# Designing a minibinder against an Alkalibacterium UPF0178 protein

The site on this target, UPF0178 protein SAMN04488099_10371 from Alkalibacterium, posed a problem of mixed chemistry. Its mostly helical surface placed aromatic and methionine side chains among acidic and basic ones. A binder had to cover the nonpolar parts without stranding a charge or bringing like charges together.

Target sequence: MKILVDADACPKKETIIAEAQNYQIEVLLVSSISHYSTKELPDGIERIWVDKGCDQADFKIMKLAYPNDIVVTQDYGLASMLLPKRCRVLHHEGYEYTERIIQKLVDGRHISAAMRRSNMNKSRVKSLNPFADEQQYAFDDLLRQVIDEQLDETERVEN

Starting minibinder, 83 residues: MSKESLIAEALLQLVKEKGRYSEKSKEFAKKFSKKFDNSKGFTEEQFKEFSKEFKKVFGGKDPDELADFFTEEELKEMLKLLR

This is the structural model for those sequences.
Amino acid sequence: MKILVDADACPKKETIIAEAQNYQIEVLLVSSISHYSTKELPDGIERIWVDKGCDQADFKIMKLAYPNDIVVTQDYGLASMLLPKRCRVLHHEGYEYTERIIQKLVDGRHISAAMRRSNMNKSRVKSLNPFADEQQYAFDDLLRQVIDEQLDETERVEN
Amino acid sequence: MSKESLIAEALLQLVKEKGRYSEKSKEFAKKFSKKFDNSKGFTEEQFKEFSKEFKKVFGGKDPDELADFFTEEELKEMLKLLR
């Protein structure tokens, strides 16, 4: 089991690294080469560089993700590809992507697009929040809970 | 339906959602949306054209490569999420 991070869009990298070190879990930080850095990373933390271009990181994450891996991203398009592969997908604001959340995001975008084309109440469209009915956690609490759940499942299968 | 048609439909749904953010996305979606309105999927030649244009517009994302990383059942599940 490992954690994959869309690192260019994630403000919680330090939290992810700290928790992964506590659990001795590998972390792959996927970043655009345009943000290249020679900064040294702790053991078990690797930076994966991808070519310039929009959304190159999500394709690389798709190639590297295995079932039961944890992925941190703000892109629900990537989440919609990863859930069928049985990955756990987290948003850095303390939410987990589920089928229901993705369907709400898809539905909400259809409604918002229709309202914009009609020019009706554009200011009200911004109030749609697909996570409004979801319990929000502190991200570190959510991450620890998911890691614990995934480790327990791995040990049950092996036993 | 072929895995190529399934991944192309899934990607087209995602592009339609991004179309409000860029003119390239809007133009791409307009060009290929009519081909999926028949619900019969793409021919091999149509998929080649879709893939070539998708790679050009979206920074080297390759629909052929993505199709190889999914089973048919996973792609159907993905489409169900995106509908």

None of these binders was made or assayed, and all structures and binding outcomes were computed.

In the starting model, binder helix 1 lay against target Y76, G77, M81 and R109. Binder helices 3 and 4 and their neighboring loops covered target F59, M62 and K63, while helix 5 ran along target S80, M81, P84 and K85. Each variant was made from, and compared with, the best design so far, called the template.

## E77V

E77V weakened predicted binding to the target. In helix 5, binder E77 had rested on target P84, close to the like charge of target E99. Valine removed that charge, but the variant had no reliable docked pose, so its contacts could not be read. A nonpolar side chain may have been ill suited to this position. The starting design remained the template.

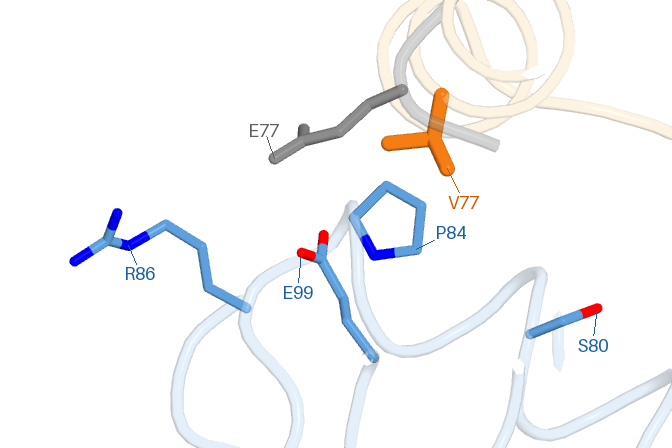
E77V near target S80, P84, R86 and E99, with the old side chain in gray, the new one in orange and target residues in blue. Dashes in these pictures mark polar contacts in a single prediction; the text goes by what most predictions agree on, which may be fewer bonds.

## E74P

With E74P, the binder was predicted to bind less readily. Binder E74, also in helix 5, had lain against target P84 and K85, and the proline variant could not be placed with confidence. Proline has no backbone NH to donate and can distort a helix. It also removed an acid from beside a target lysine, and either effect could have contributed. The mutation was dropped.

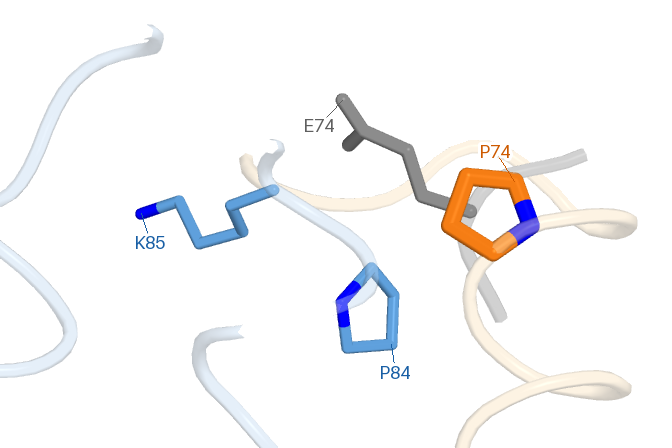
E74P with target P84 and K85.

## D62F

Introduced into the template, D62F produced a predicted loss in binding. Binder D62 sat in a loop and had no lasting contact with the target, yet the variant's docking became uncertain. The contacts did not explain this, although the aspartate may have helped shape the loop leading into helix 4. D62 was retained.

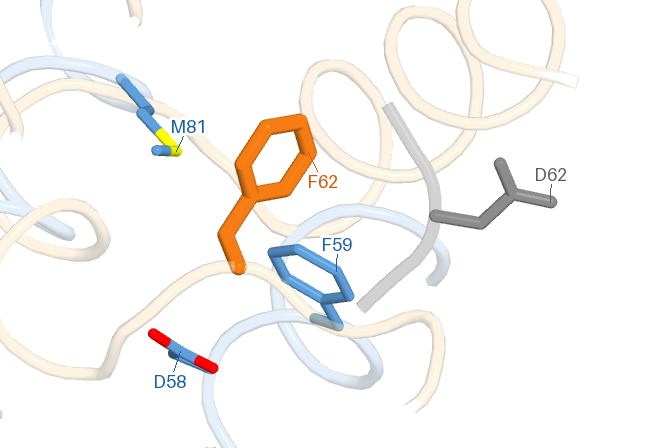
D62F, laid onto the earlier design's pose, with target D58, F59 and M81.

## E77Q

E77Q left predicted binding about the same. Glutamine kept the contact with target P84 and removed the like-charge pairing with target E99. That repulsion had apparently cost little, and a neutral polar side chain served about as well as the acid. The template did not change.

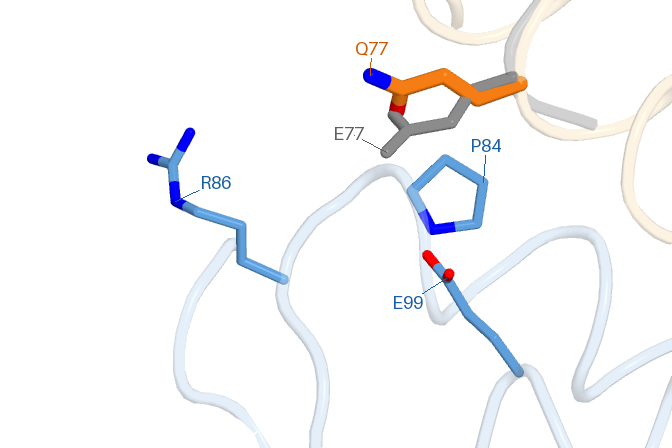
E77Q with target P84, R86 and E99.

## L14F

Carrying L14F, the binder was predicted to bind more readily. In helix 1, leucine had touched target G77 and M81. Phenylalanine kept both and also reached target D58, F59 and M62. Elsewhere, binder F58 gained contact with target F59, while binder L81 lost target S80.

Glycine has no side chain, so target G77 probably left room that the larger, flat ring filled better, bridging two target helices. This variant became the template.

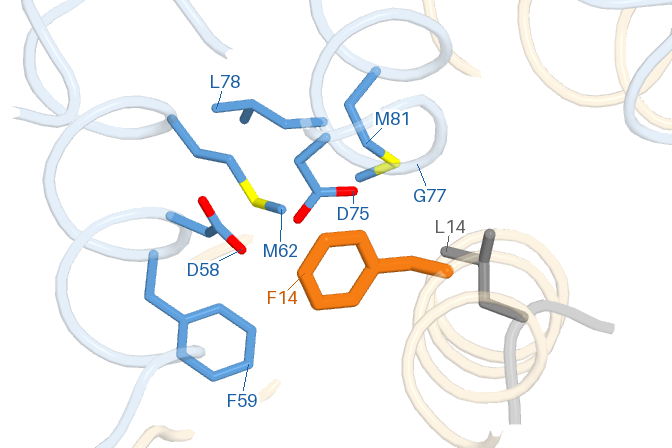
L14F among target D58, F59, M62, D75, G77, L78 and M81.

## E65T

In the new template, E65T produced a large loss in predicted binding, and no dependable pose emerged. Binder E65, in helix 4, had formed a salt bridge with target K63 in the starting design but only grazed it in this template. So light a contact did not readily account for the loss. Threonine, which is β-branched, may have unsettled the helix as well as removing a favorable charge. E65 stayed.

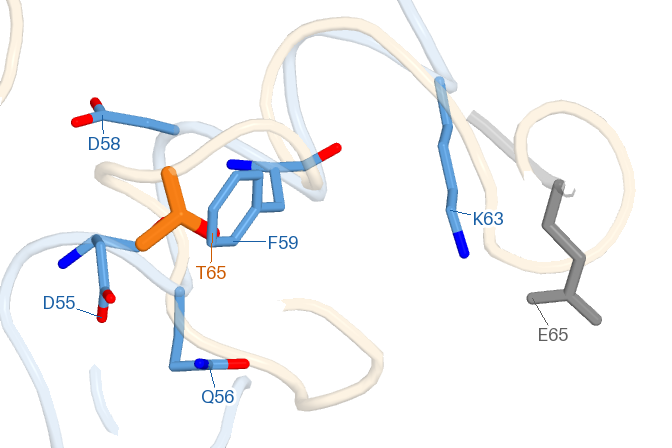
E65T, laid onto the earlier design's pose, with target D55, Q56, D58, F59 and K63.

## M78T

M78T greatly strengthened predicted binding. The methionine in binder helix 5 had contacted only target M81. Threonine kept that contact, packed against target S80 and formed a hydrogen bond to the S80 backbone. Binder L81 regained target S80 and reached I102, binder K18 came against target D75, and binder E77 was no longer close to target E99.

The shorter side chain probably let helix 5 seat more snugly, with its hydroxyl satisfying a backbone group that methionine could not. T78 joined F14 in the template.

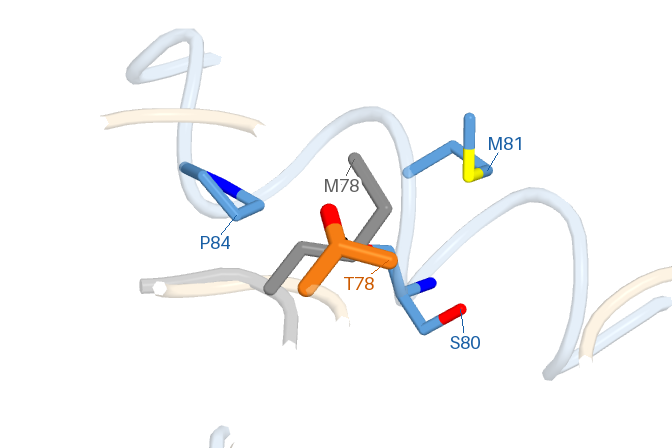
M78T with target S80, M81 and P84.

## L81Q

With L81Q, the binder was expected to bind less readily. Binder L81, in helix 5, had spanned target S80, P84, E99 and I102, whereas glutamine held only E99. Binder E77 also returned to the vicinity of target E99, and binder E17 lost its packing against target R109. The polar amide seemed a poor substitute for leucine beside proline and isoleucine, and it was not kept.

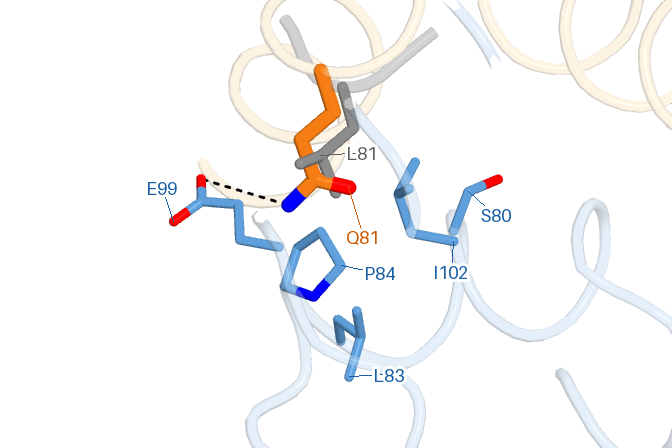
L81Q with target S80, L83, P84, E99 and I102.

## R20F

Placed in the template, R20F produced essentially no change in predicted binding. This binder loop residue had started out near target R109 and R116, but by this stage it had no persistent target contact. Phenylalanine made none either, so the added nonpolar surface apparently had nothing to cover. R20 was retained.

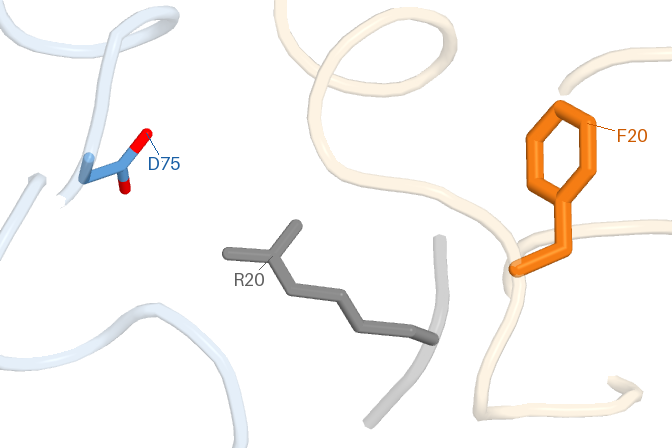
R20F with target D75.

## F58V

F58V weakened binding in the model. At this binder loop position, both residues made a backbone hydrogen bond to target Q56 and touched target F59. Valine, however, offered less surface and no aromatic ring to pair with F59. Binder F14 also lost a contact with target L78, suggesting that the ring of binder F58 had helped support the surrounding packing. The template kept F58.

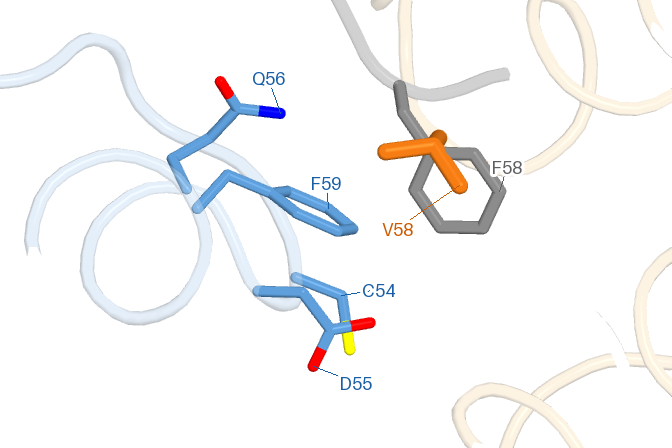
F58V with target C54, D55, Q56 and F59.

## E74K

Given E74K, the binder was predicted to bind far less readily. Lysine still lay against target P84 and K85, but binder F69 lost its backbone hydrogen bond to target K85, and binder E17 lost its packing on target R109. A positive charge beside K85 plausibly disturbed the fit. Together with E74P, this suggested that the acid mattered, even though no salt bridge had been seen there. E74 stayed.

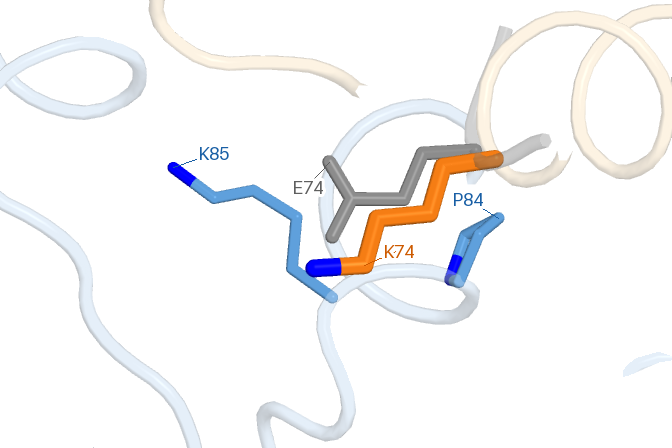
E74K with target P84 and K85.

## E77D

Added to the template, E77D produced no appreciable change in predicted binding. Aspartate, one methylene shorter, touched target P84 as glutamate had. With glutamine also tolerated and valine not, this binder position appeared to depend more on polarity than on length or charge. The mutation was not carried forward.

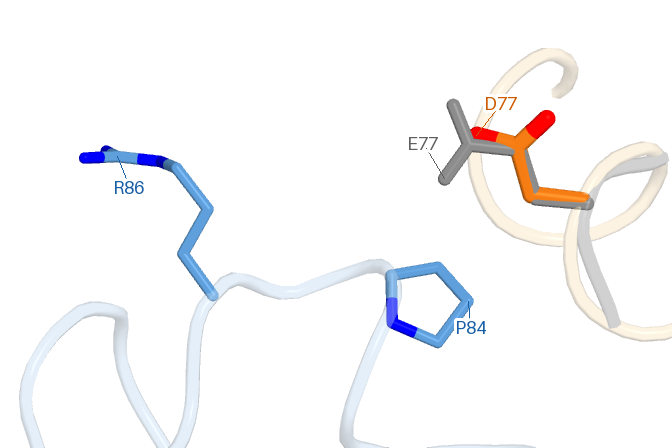
E77D with target P84 and R86.

## E17H

E17H strengthened predicted binding. In helix 1, binder E17 had hydrogen-bonded to target Y76, packed against Y76 and R109, and formed a salt bridge with R109. Histidine gave up the salt bridge but kept the hydrogen bond and both packing contacts, and it reached target V106. Binder L82 also gained contact with target Y76.

The imidazole ring offered a flat packing face along with hydrogen-bonding ability, which apparently outweighed the lost ion pair. H17 joined F14 and T78 in the template.

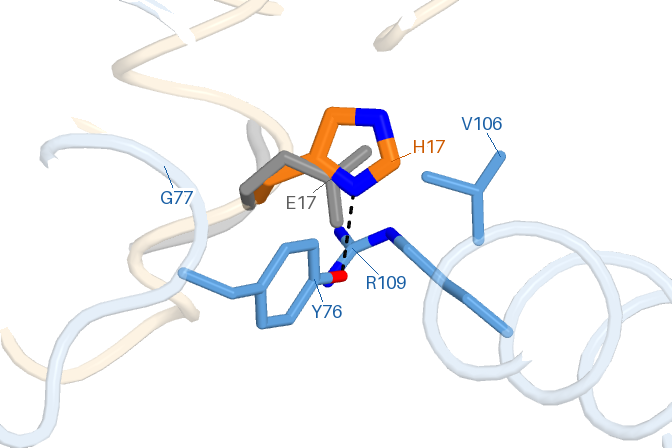
E17H with target Y76, G77, V106 and R109.

## Y21F

With Y21F, the binder was predicted to bind much as before. Binder Y21, in the loop after helix 1, had only brushed target C54, and phenylalanine made no regular target contact. The hydroxyl seemed to contribute little, and the template was left as it was.

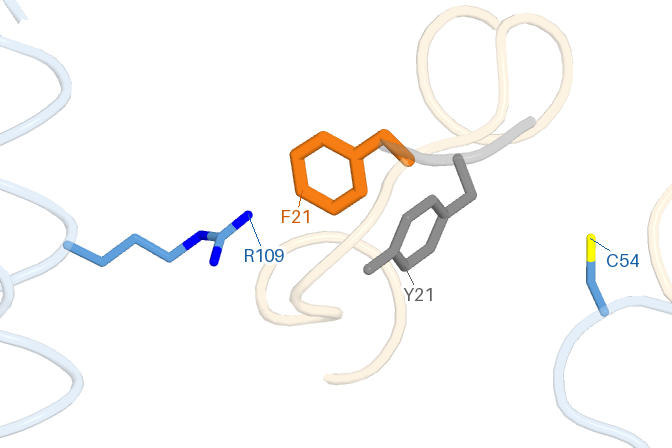
Y21F with target C54 and R109.

## L66D

Introduced into the template, L66D produced a large predicted loss in binding. Binder L66, in helix 4, had packed against target F59 and K63, and the aspartate variant had no trustworthy pose. An acid could in principle pair with K63, but here it probably replaced useful nonpolar packing with a charge that was costly to bury against F59. L66 was retained.

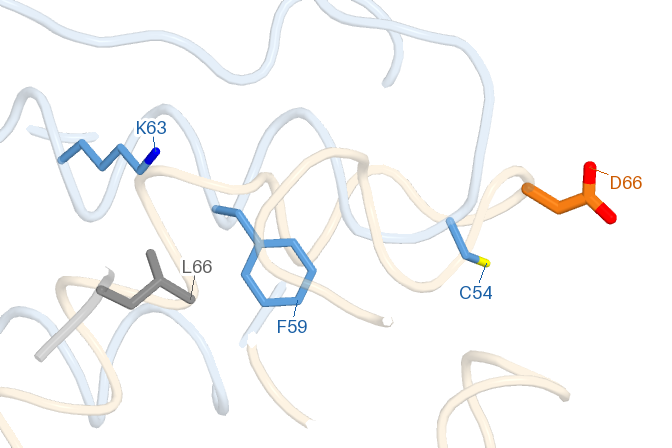
L66D, laid onto the earlier design's pose, with target C54, F59 and K63.

## R20N

R20N left computed binding about unchanged. Arginine had made no lasting target contact, and asparagine only skimmed target C54. Basic, aromatic and small polar residues had thus performed similarly, as might be expected at the rim of an interface. The template kept R20.

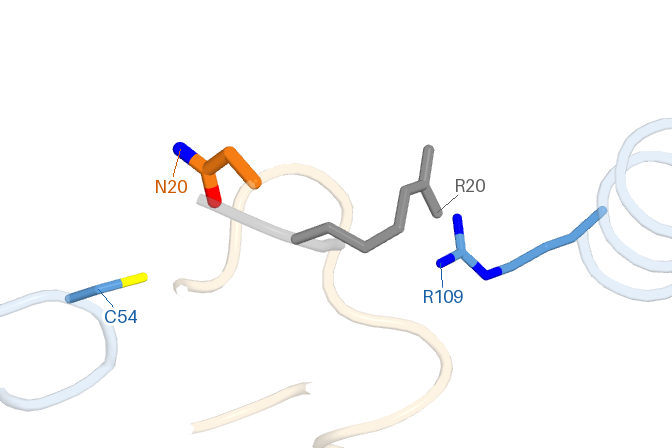
R20N with target C54 and R109.

## L81Y

Carrying L81Y, the binder was predicted to bind less readily. Tyrosine kept the leucine's contacts with target S80, P84, E99 and I102, and added target L83. Binder Y21 gained a hydrogen bond to target R109, while binder E65 lost its packing on target K63.

The added contacts left the loss without a clear explanation. The bulkier ring may have shifted the binder, or its hydroxyl, like the amide in L81Q, may have suited this patch poorly. The mutation was dropped.

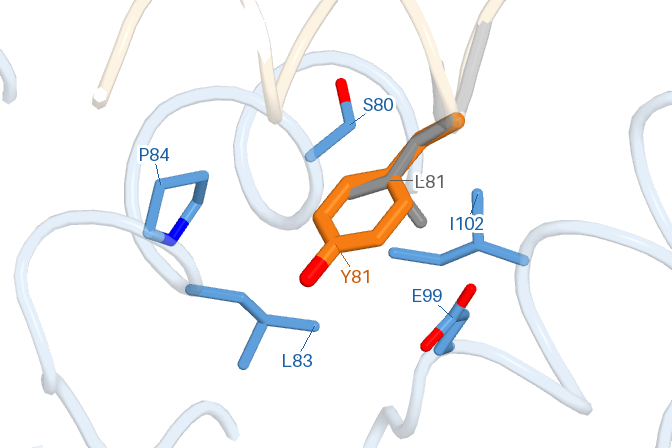
L81Y with target S80, L83, P84, E99 and I102.

## The best design: L14F+M78T+E17H

The best design overall carried L14F+M78T+E17H. Its predicted binding was far better than that of the starting design, and its interface was modelled with confidence.

Final sequence: MSKESLIAEALLQFVKHKGRYSEKSKEFAKKFSKKFDNSKGFTEEQFKEFSKEFKKVFGGKDPDELADFFTEEELKETLKLLR

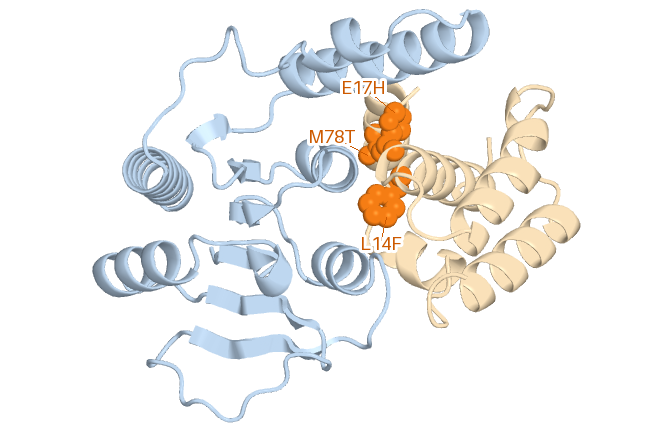
The whole final complex, with the target in pale blue, the binder in pale orange and the side chains that differ from the start as orange spheres.

## What the predictions favored at this site

The predictions favored a nonpolar core around target F59, M62 and M81. Binder position 14 did better with an aromatic ring over target G77, while F58 and L66 covered target F59 and fared worse when made smaller or charged, respectively. Binder F54, F69 and F70 added packing, and binder K18 formed salt bridges with target D55, D58 and D75, but these four were never varied.

Around that core, the models preferred side chains that could both pack and hydrogen-bond: a small threonine at binder position 78 against the backbone of target S80, and a histidine at position 17 against target Y76, V106 and R109. Binder position 81 did best with leucine beside target P84 and I102. Glutamate was favored at binder positions 65 and 74, next to target K63 and K85. Binder position 77 accepted each polar residue tried, and positions 20 and 21 tolerated their substitutions.

The predictions argued against lysine or proline at binder position 74, an acid at 66, threonine at 65, valine at 58 or 77, and glutamine or tyrosine at 81. They also disfavored phenylalanine in place of binder D62, so a residue without steady target contacts was not necessarily free to change.